# Designing a minibinder against a Colletotrichum Nudix hydrolase domain

The target is a Nudix hydrolase domain-containing protein from the fungus Colletotrichum, possibly a single domain of it. The site combines an exposed strand edge, a largely hydrophobic sheet face and a neighbouring helix.

Target sequence: MAPSALPEEPQMFITSCGTVTVDLNARRVLLVYNKRHRIHQLPKGRKNIGEDLLAAALRETREETGVVVTPIPLQIRTRATPADAPPGAPDITEETDSTEPVAVCHYPDPNSGAMKMVFYFVVEGRSGLAPNGWTGEDRSKFDIIWVDFAEAADKLAFKEDGMVVTKALEDLRVSGYDA

Starting binder sequence: MDDDFLNERFFDVLLRNLESNGDKASIKEIERIDDDSAIITVELKDPDGTLRTTEFLVSKARGFKKN

Backbone model:
């Protein structure tokens, strides 16, 4: 009898997106409290097919928290190599604003064996506004809190989530925001 | 075998996600912080040929209530 040889599947991939949401005026970070596991974590969820990474991060944050968020442009280094430049031409370095992710967390899903990646973006929200777009399902799973910049990383249950917040706040500071 | 979280499989998936917007992506530098985290410098090339370099944290997620 041939072994139970299902066709070799491509490695299953789960792409998720989340945010470090900050209120720059209040100097606070948005966290979710997962009621089932009784831990604080960052807003995140699965990306839809055909959805951009950033769009997924914005959507998931709004759905899980009711906070409407916008990307914060961060300074990145670019270099311009003219398309017709000869080989070896020096790069021209300039700083431009970009909404690239600041962090990626990675682990295998213990139930499915799929590789999970969570891409995190730095976004701005306003504390104190009425919820807008908080789904009923997510409201049953999560409470929200806003935590001072200095306290946010230590509040998060997972070391990697705290490192994500620390990286985001540093990138904000390097980019000239009051972080 | 080497089950390092920064393996060929990780890089393949990472680059595919970064390239989903029509960009081309390549790893330029890896600076390990510890066994579970690194700063990765990625070069992105948009369809117009403009090169961007960005740094982001890569961290292995551990599971609930561990540090």
């Amino acid at each position: 009898m041939a072994p139970s040889a299902l066709p070799e599947e491509p490695q299953m991939f789960i792409t998720s997106c989340g945010t470090v949401t900050v209120d720059l005026n209040a100097r606070r970070v948005l966290l979710v409290y997962n009621k089932r596991h009784r831990i604080h974590q960052l807003p995140k969820g699965r990306k839809n097919i055909g959805e951009d990474l950033l769009a997924a991060a914005l959507r998931e944050t709004r759905e899980e928290t009711g906070v409407v968020v916008t990307p914060i442009p961060l300074q990145i280094r670019t270099r311009a190599t003219p398309a017709d430049a000869p080989p070896g031409a020096p790069d021209i370095t300039e700083e431009t604003d970009s909404t690239e992710p600041v962090a990626v967390c990675h682990y295998p899903d213990p139930n499915s064996g799929a590789m999970k990646m969570v891409f995190y973006f730095v976004v701005e929200g306003r504390s104190g506004l009425a919820p807008n777009g908080w789904t009923g399902e997510d409201r049953s799973k999560f409470d929200i809190i806003w935590v001072d910049f200095a306290e946010a990383a230590d509040k998060l249950a997972f070391k990697e989530d705290g490192m994500v917040v620390t990286k985001a706040l540093e990138d904000l500071r390097v980019s000239g925001y009051d972080a | 075998m080497d089950d390092d979280f920064l393996n060929e499989r990780f890089f393949d998936v990472l680059l595919r996600n970064l390239e989903s917007n029509g960009d081309k992506a390549s790893i330029k530098e890896i600076e390990r912080i510890d066994d579970d985290s690194a700063i990765i410098t990625v070069e992105l090339k948009d369809p117009d040929g403009t090169l961007r370099t960005t740094e982001f944290l890569v961290s292995k997620a551990r599971g609930f209530k561990k540090n």

The binder's third strand pairs with the target's backbone at Val102, Val104 and His106, while its first helix covers the target's Phe13, Met117 and Phe119. Each variant is built on and compared with the template, the best design so far. All structures and binding changes here are computed, and none has been confirmed by measurement.

## 1. Binder positions 17 and 18

The predicted consequence of glutamine in place of Asn17 with alanine in place of Leu18 is greatly weakened binding. In the template's helix, Asn17 hydrogen-bonds to the target's Thr15 and rests against its Phe119, while Leu18 grazes the target's Pro101 and Phe119. The variant has no reliable pose. A longer amide might misplace the hydrogen bond and alanine might leave a cavity, but their effects cannot be separated.

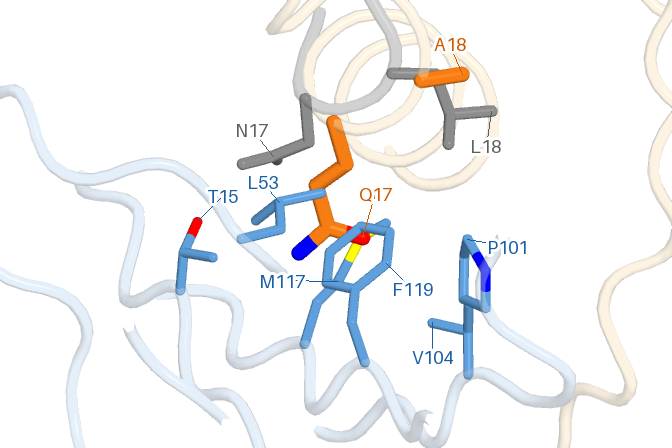
Glutamine 17 and alanine 18, laid onto the template's pose near target Thr15, Pro101 and Phe119, with old side chains gray, new ones orange and target residues blue. The close-ups each come from a single predicted structure, whose polar contacts are dashed; the text goes by what most predictions agree on, which may be fewer bonds.

## 2. Binder position 53

Put simply, isoleucine in place of Thr53 should leave the binder sticking about as before. Both residues hydrogen-bond to the target's Arg77 through the backbone, which probably explains why the hydroxyl is dispensable.

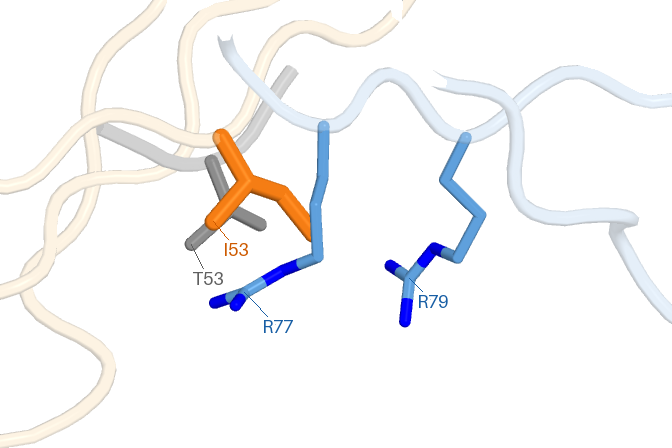
Isoleucine in place of Thr53, near target Arg77 and Arg79.

## 3. Binder position 13

Introduced into the helix, isoleucine in place of Val13 is predicted to be neutral. It keeps valine's contacts with the target's Phe13 and Met117 and also reaches Met115, without evident benefit.

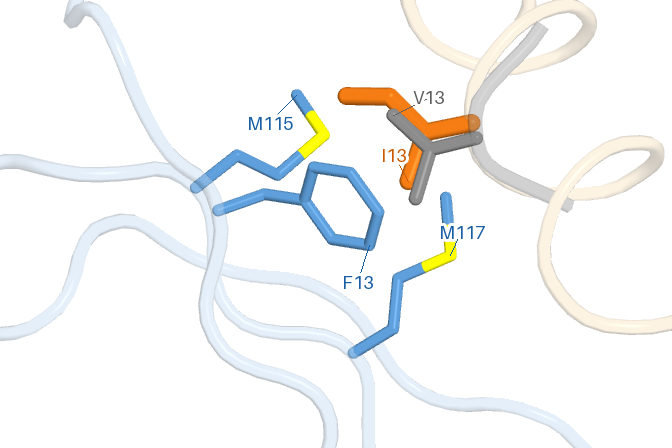
Isoleucine in place of Val13, with target Phe13, Met115 and Met117.

## 4. Binder position 57

With tyrosine in place of Leu57, the expected consequence is preserved binding. Strand pairing with the target's Val102 and Val104 persists, and the ring lies against the same target residues as leucine: Ala103, Met163, Val164 and Lys167. There appears to be room for an aromatic side chain.

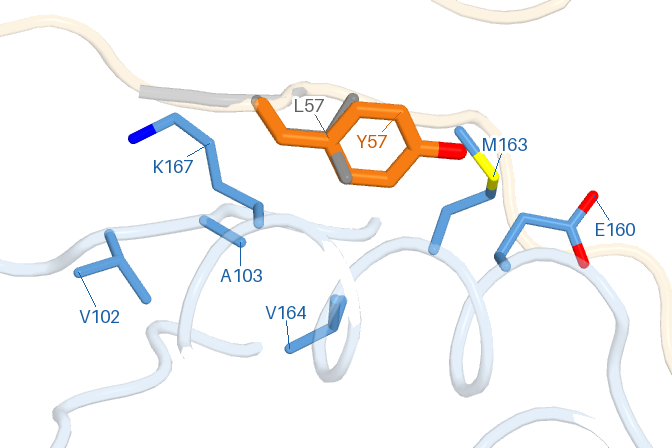
Tyrosine in place of Leu57, among target Ala103, Met163, Val164 and Lys167.

## 5. Binder positions 9 and 13

Serine in place of Arg9 with glycine in place of Val13 leaves the modelled grip much the same. Position 9 only skims the target before and after. Glycine gives up most of valine's contact with the target's Phe13 and Met117, suggesting that this contact contributes little.

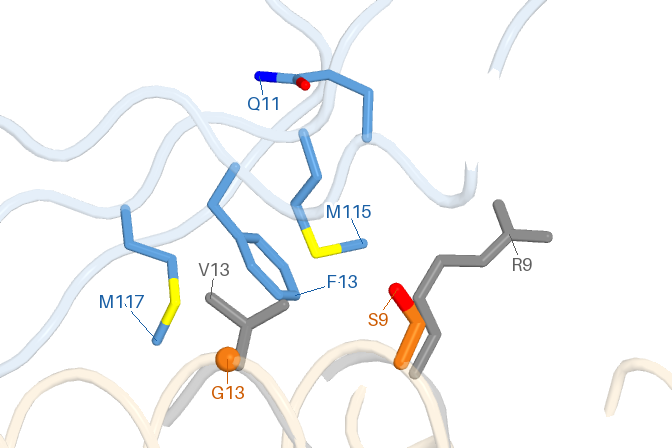
Serine 9 and glycine 13, near target Gln11, Phe13, Met115 and Met117.

## 6. Binder position 59

Introduced into the third strand, isoleucine in place of Ser59 is a predicted improvement. Serine offers backbone hydrogen bonds to the target's Val104 and His106. Isoleucine keeps these and also nestles against the target's Cys105, Glu160 and Met163. Its branched, nonpolar side chain suits a strand and plausibly fills space beside the target's helix.

The gain comes despite the loss of the binder's Glu43 salt bridge and Leu51 backbone bond to the target's Arg79. This variant becomes the template.

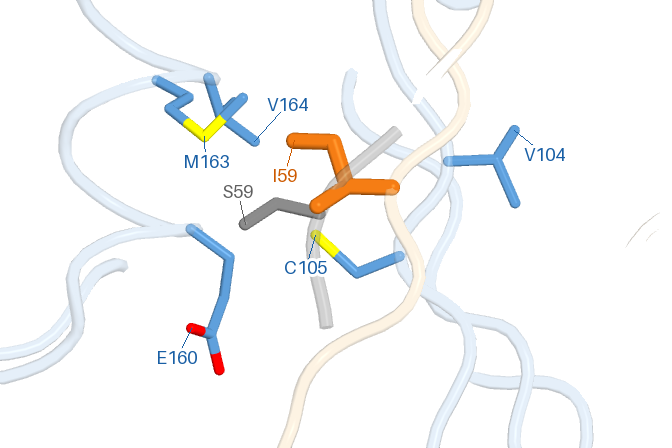
Isoleucine in place of Ser59, with target Cys105, Glu160 and Met163.

## 7. Binder position 67

The computed consequence of tyrosine in place of Asn67 is essentially unchanged binding. Neither residue makes lasting contact with the target from the binder's C-terminal tip.

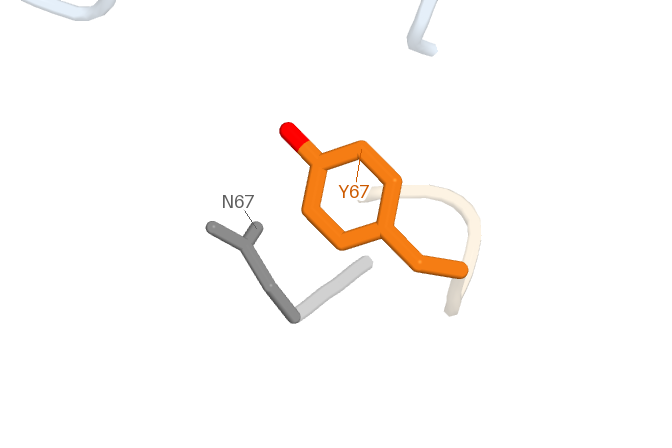
Tyrosine in place of Asn67, with the old binder laid onto the new pose and no target residue close enough to draw.

## 8. Binder position 55

Put simply, aspartate in place of Glu55 is expected to hold the target about as tightly. Glutamate only brushes the target's Arg77, Pro101 and Lys167 in this template, whereas aspartate forms a salt bridge with that lysine. The cost of shedding water may offset the attraction.

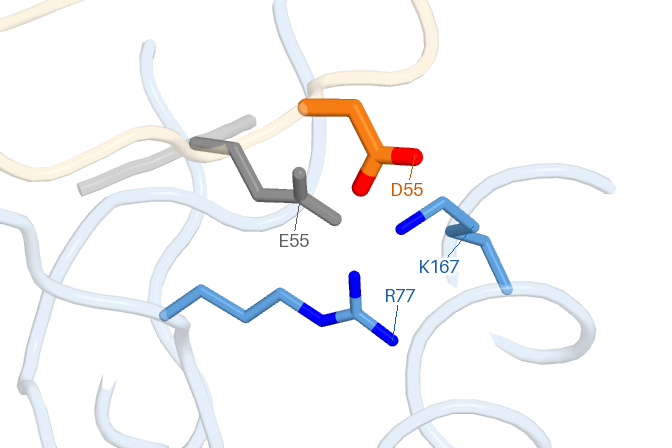
Aspartate in place of Glu55, near target Arg77 and Lys167.

## 9. Binder positions 56 and 61

Introduced together, isoleucine in place of Phe56 and valine in place of Ala61 improve predicted binding. In the third strand, phenylalanine lies against the target's Val102 and Val104, whereas isoleucine meets its Ala103. In the following loop, valine retains alanine's backbone bond to the target's His106 and its contacts with Tyr107 and Glu160.

Nearby, the binder's Lys60 now reaches the target's Pro108, although Ile59 loses the target's Cys105. Branched side chains may seat the strand better, but neither substitution can be credited alone. Both are carried into the new template.

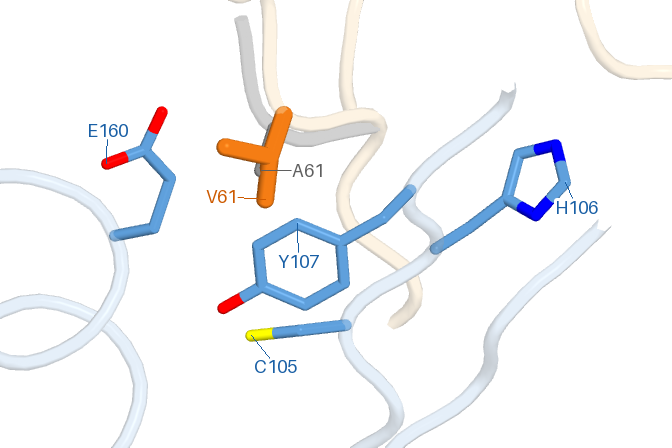
Valine in place of Ala61, with target His106, Tyr107 and Glu160.

## 10. Binder position 6

The consequence of glutamate in place of Leu6 is weaker predicted binding. Neither residue holds a steady contact with the target from this N-terminal loop, so direct contacts do not explain the result. Elsewhere, some contacts form, while the binder's Arg9 and Lys60 lose the target's Met115 and Pro108, respectively. Leucine may help position the binder's helix.

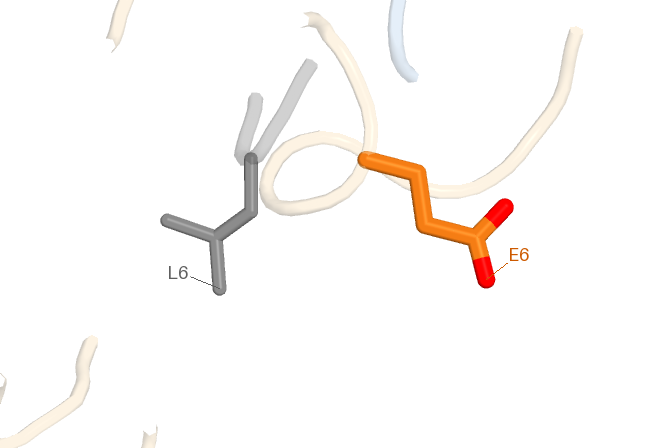
Glutamate in place of Leu6, with the old binder laid onto the new pose and no target residue close enough to draw.

## 11. Binder positions 13 and 67

With glutamate in place of Val13 and tyrosine in place of Asn67, the binder is predicted to stick much as before. Glutamate still lies against the target's Phe13 and Met117 but loses Met115. This time the terminal tyrosine reaches the target's His37, Ile39 and Phe158. The effects could cancel, though earlier variants suggest both positions are simply tolerant.

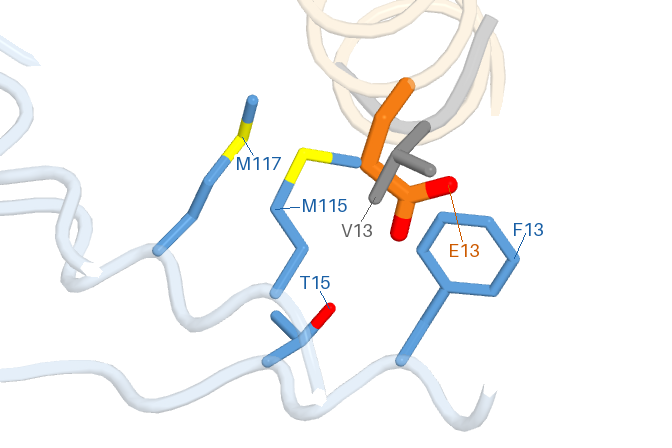
Glutamate in place of Val13, near target Phe13, Met115 and Met117.

## 12. Binder positions 18 and 58

Introduced as a pair, methionine in place of Leu18 and threonine in place of Val58 are a large predicted setback. In the template, Leu18 sits against the target's Pro101 and Phe119, and Val58 lightly contacts its Val104. The variant cannot be placed with confidence. A more flexible side chain in the helix or a hydroxyl in the paired strand could be responsible.

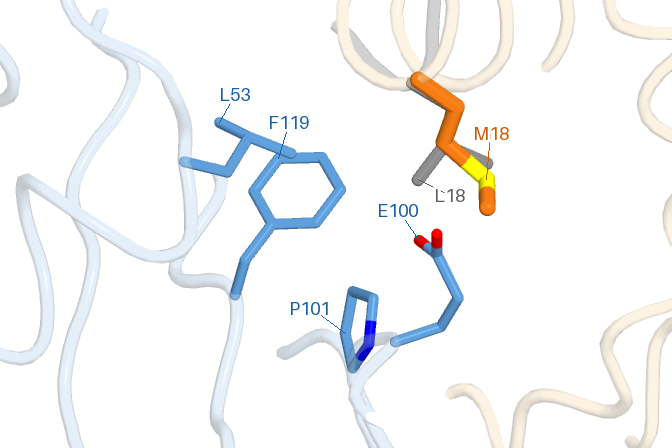
Methionine in place of Leu18, near target Pro101 and Phe119.

## 13. Binder positions 57 and 58

The modelled consequence of phenylalanine in place of Leu57 with alanine in place of Val58 is preserved binding. The ring keeps leucine's contacts with the target's Ala103, Met163 and Lys167, and strand pairing survives. Alanine, like valine, only grazes the target's Val104, so size seems unimportant at binder position 58 in this pairing.

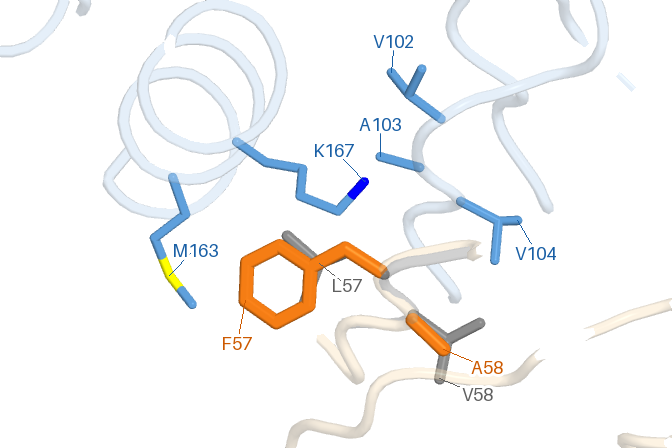
Phenylalanine 57 and alanine 58, with target Ala103, Val104, Met163 and Lys167.

## 14. Binder positions 18 and 55

Put simply, phenylalanine in place of Leu18 with arginine in place of Glu55 should bind about as tightly. Phenylalanine covers the target's Pro101 and Phe119 as leucine does, so leucine itself is not required. Arginine loses the salt bridge that glutamate makes with the target's Arg77 in this template, but keeps the backbone hydrogen bond to its Lys167. Charge here appears to matter little.

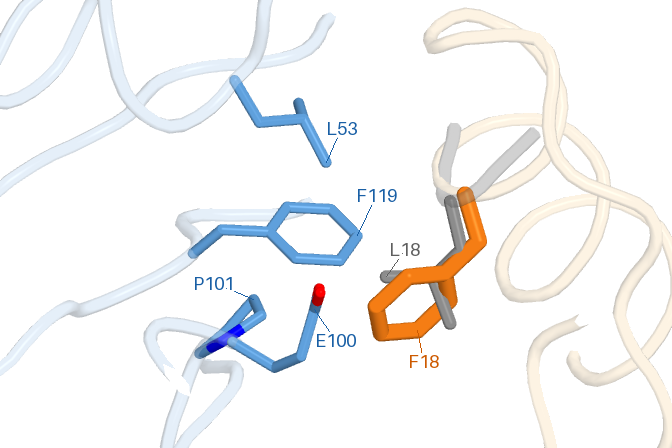
Phenylalanine in place of Leu18, beside target Pro101 and Phe119.

## 15. Binder positions 9 and 60

Introduced into the template, proline in place of Arg9 and arginine in place of Lys60 are neutral for predicted binding. Proline keeps only a trace of Arg9's contact with the target's Met115, and is probably tolerated because it lies at the start of the helix. Arginine 60 rests on the target's Pro108 just as lysine does.

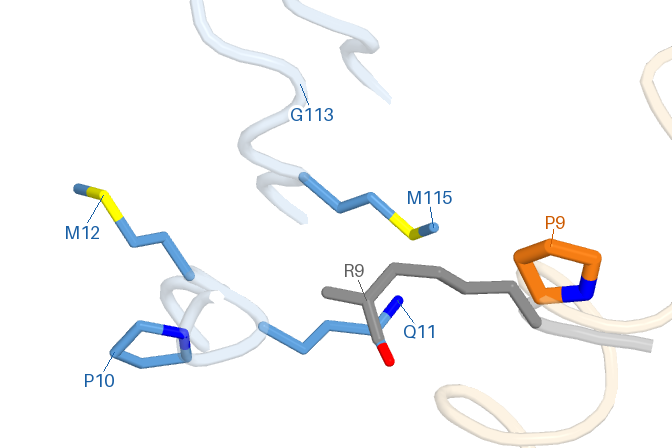
Proline in place of Arg9, near target Gln11 and Met115.

## What this target wants from a binder

The best design is variant 9, with isoleucine in place of Phe56, isoleucine in place of Ser59 and valine in place of Ala61. Its modelled interface is confident, and its predicted binding is far better than that of the starting design.

Final binder sequence: MDDDFLNERFFDVLLRNLESNGDKASIKEIERIDDDSAIITVELKDPDGTLRTTEILVIKVRGFKKN

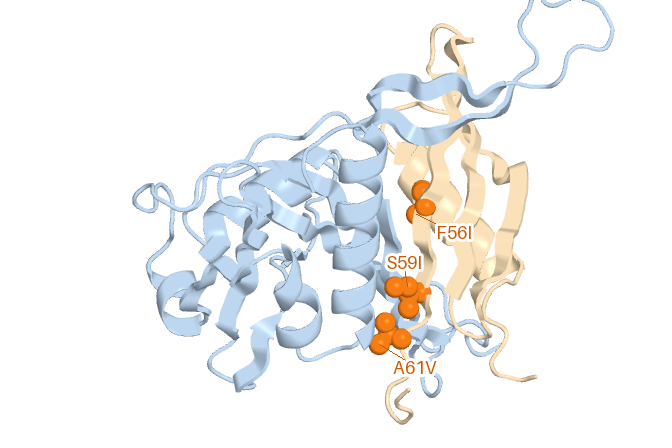
The final complex, with the target pale blue, the binder pale orange and side chains that differ from the start as orange spheres.

The predictions favor a strand whose positions 57, 59 and 61 pair with the target's Val102, Val104 and His106 and present nonpolar side chains toward its helix. Isoleucine at binder position 59 is the clearest single gain, and isoleucine 56 with valine 61 helps as a pair. Position 57 accepts leucine or an aromatic ring.

On the binder's helix, the models retain Phe10 against the target's His106 and Met117, and Leu14 against its Phe119, though neither is varied. They favor keeping Asn17 by the target's Thr15, and leucine or phenylalanine at position 18. Binder positions 9, 13, 53, 55 and 67 are tolerant, and the extra contacts tried there bring no predicted gain.

The changes to avoid, on these predictions, are glutamine 17 with alanine 18, methionine 18 with threonine 58, and glutamate at position 6, even though that position makes no steady contact with the target.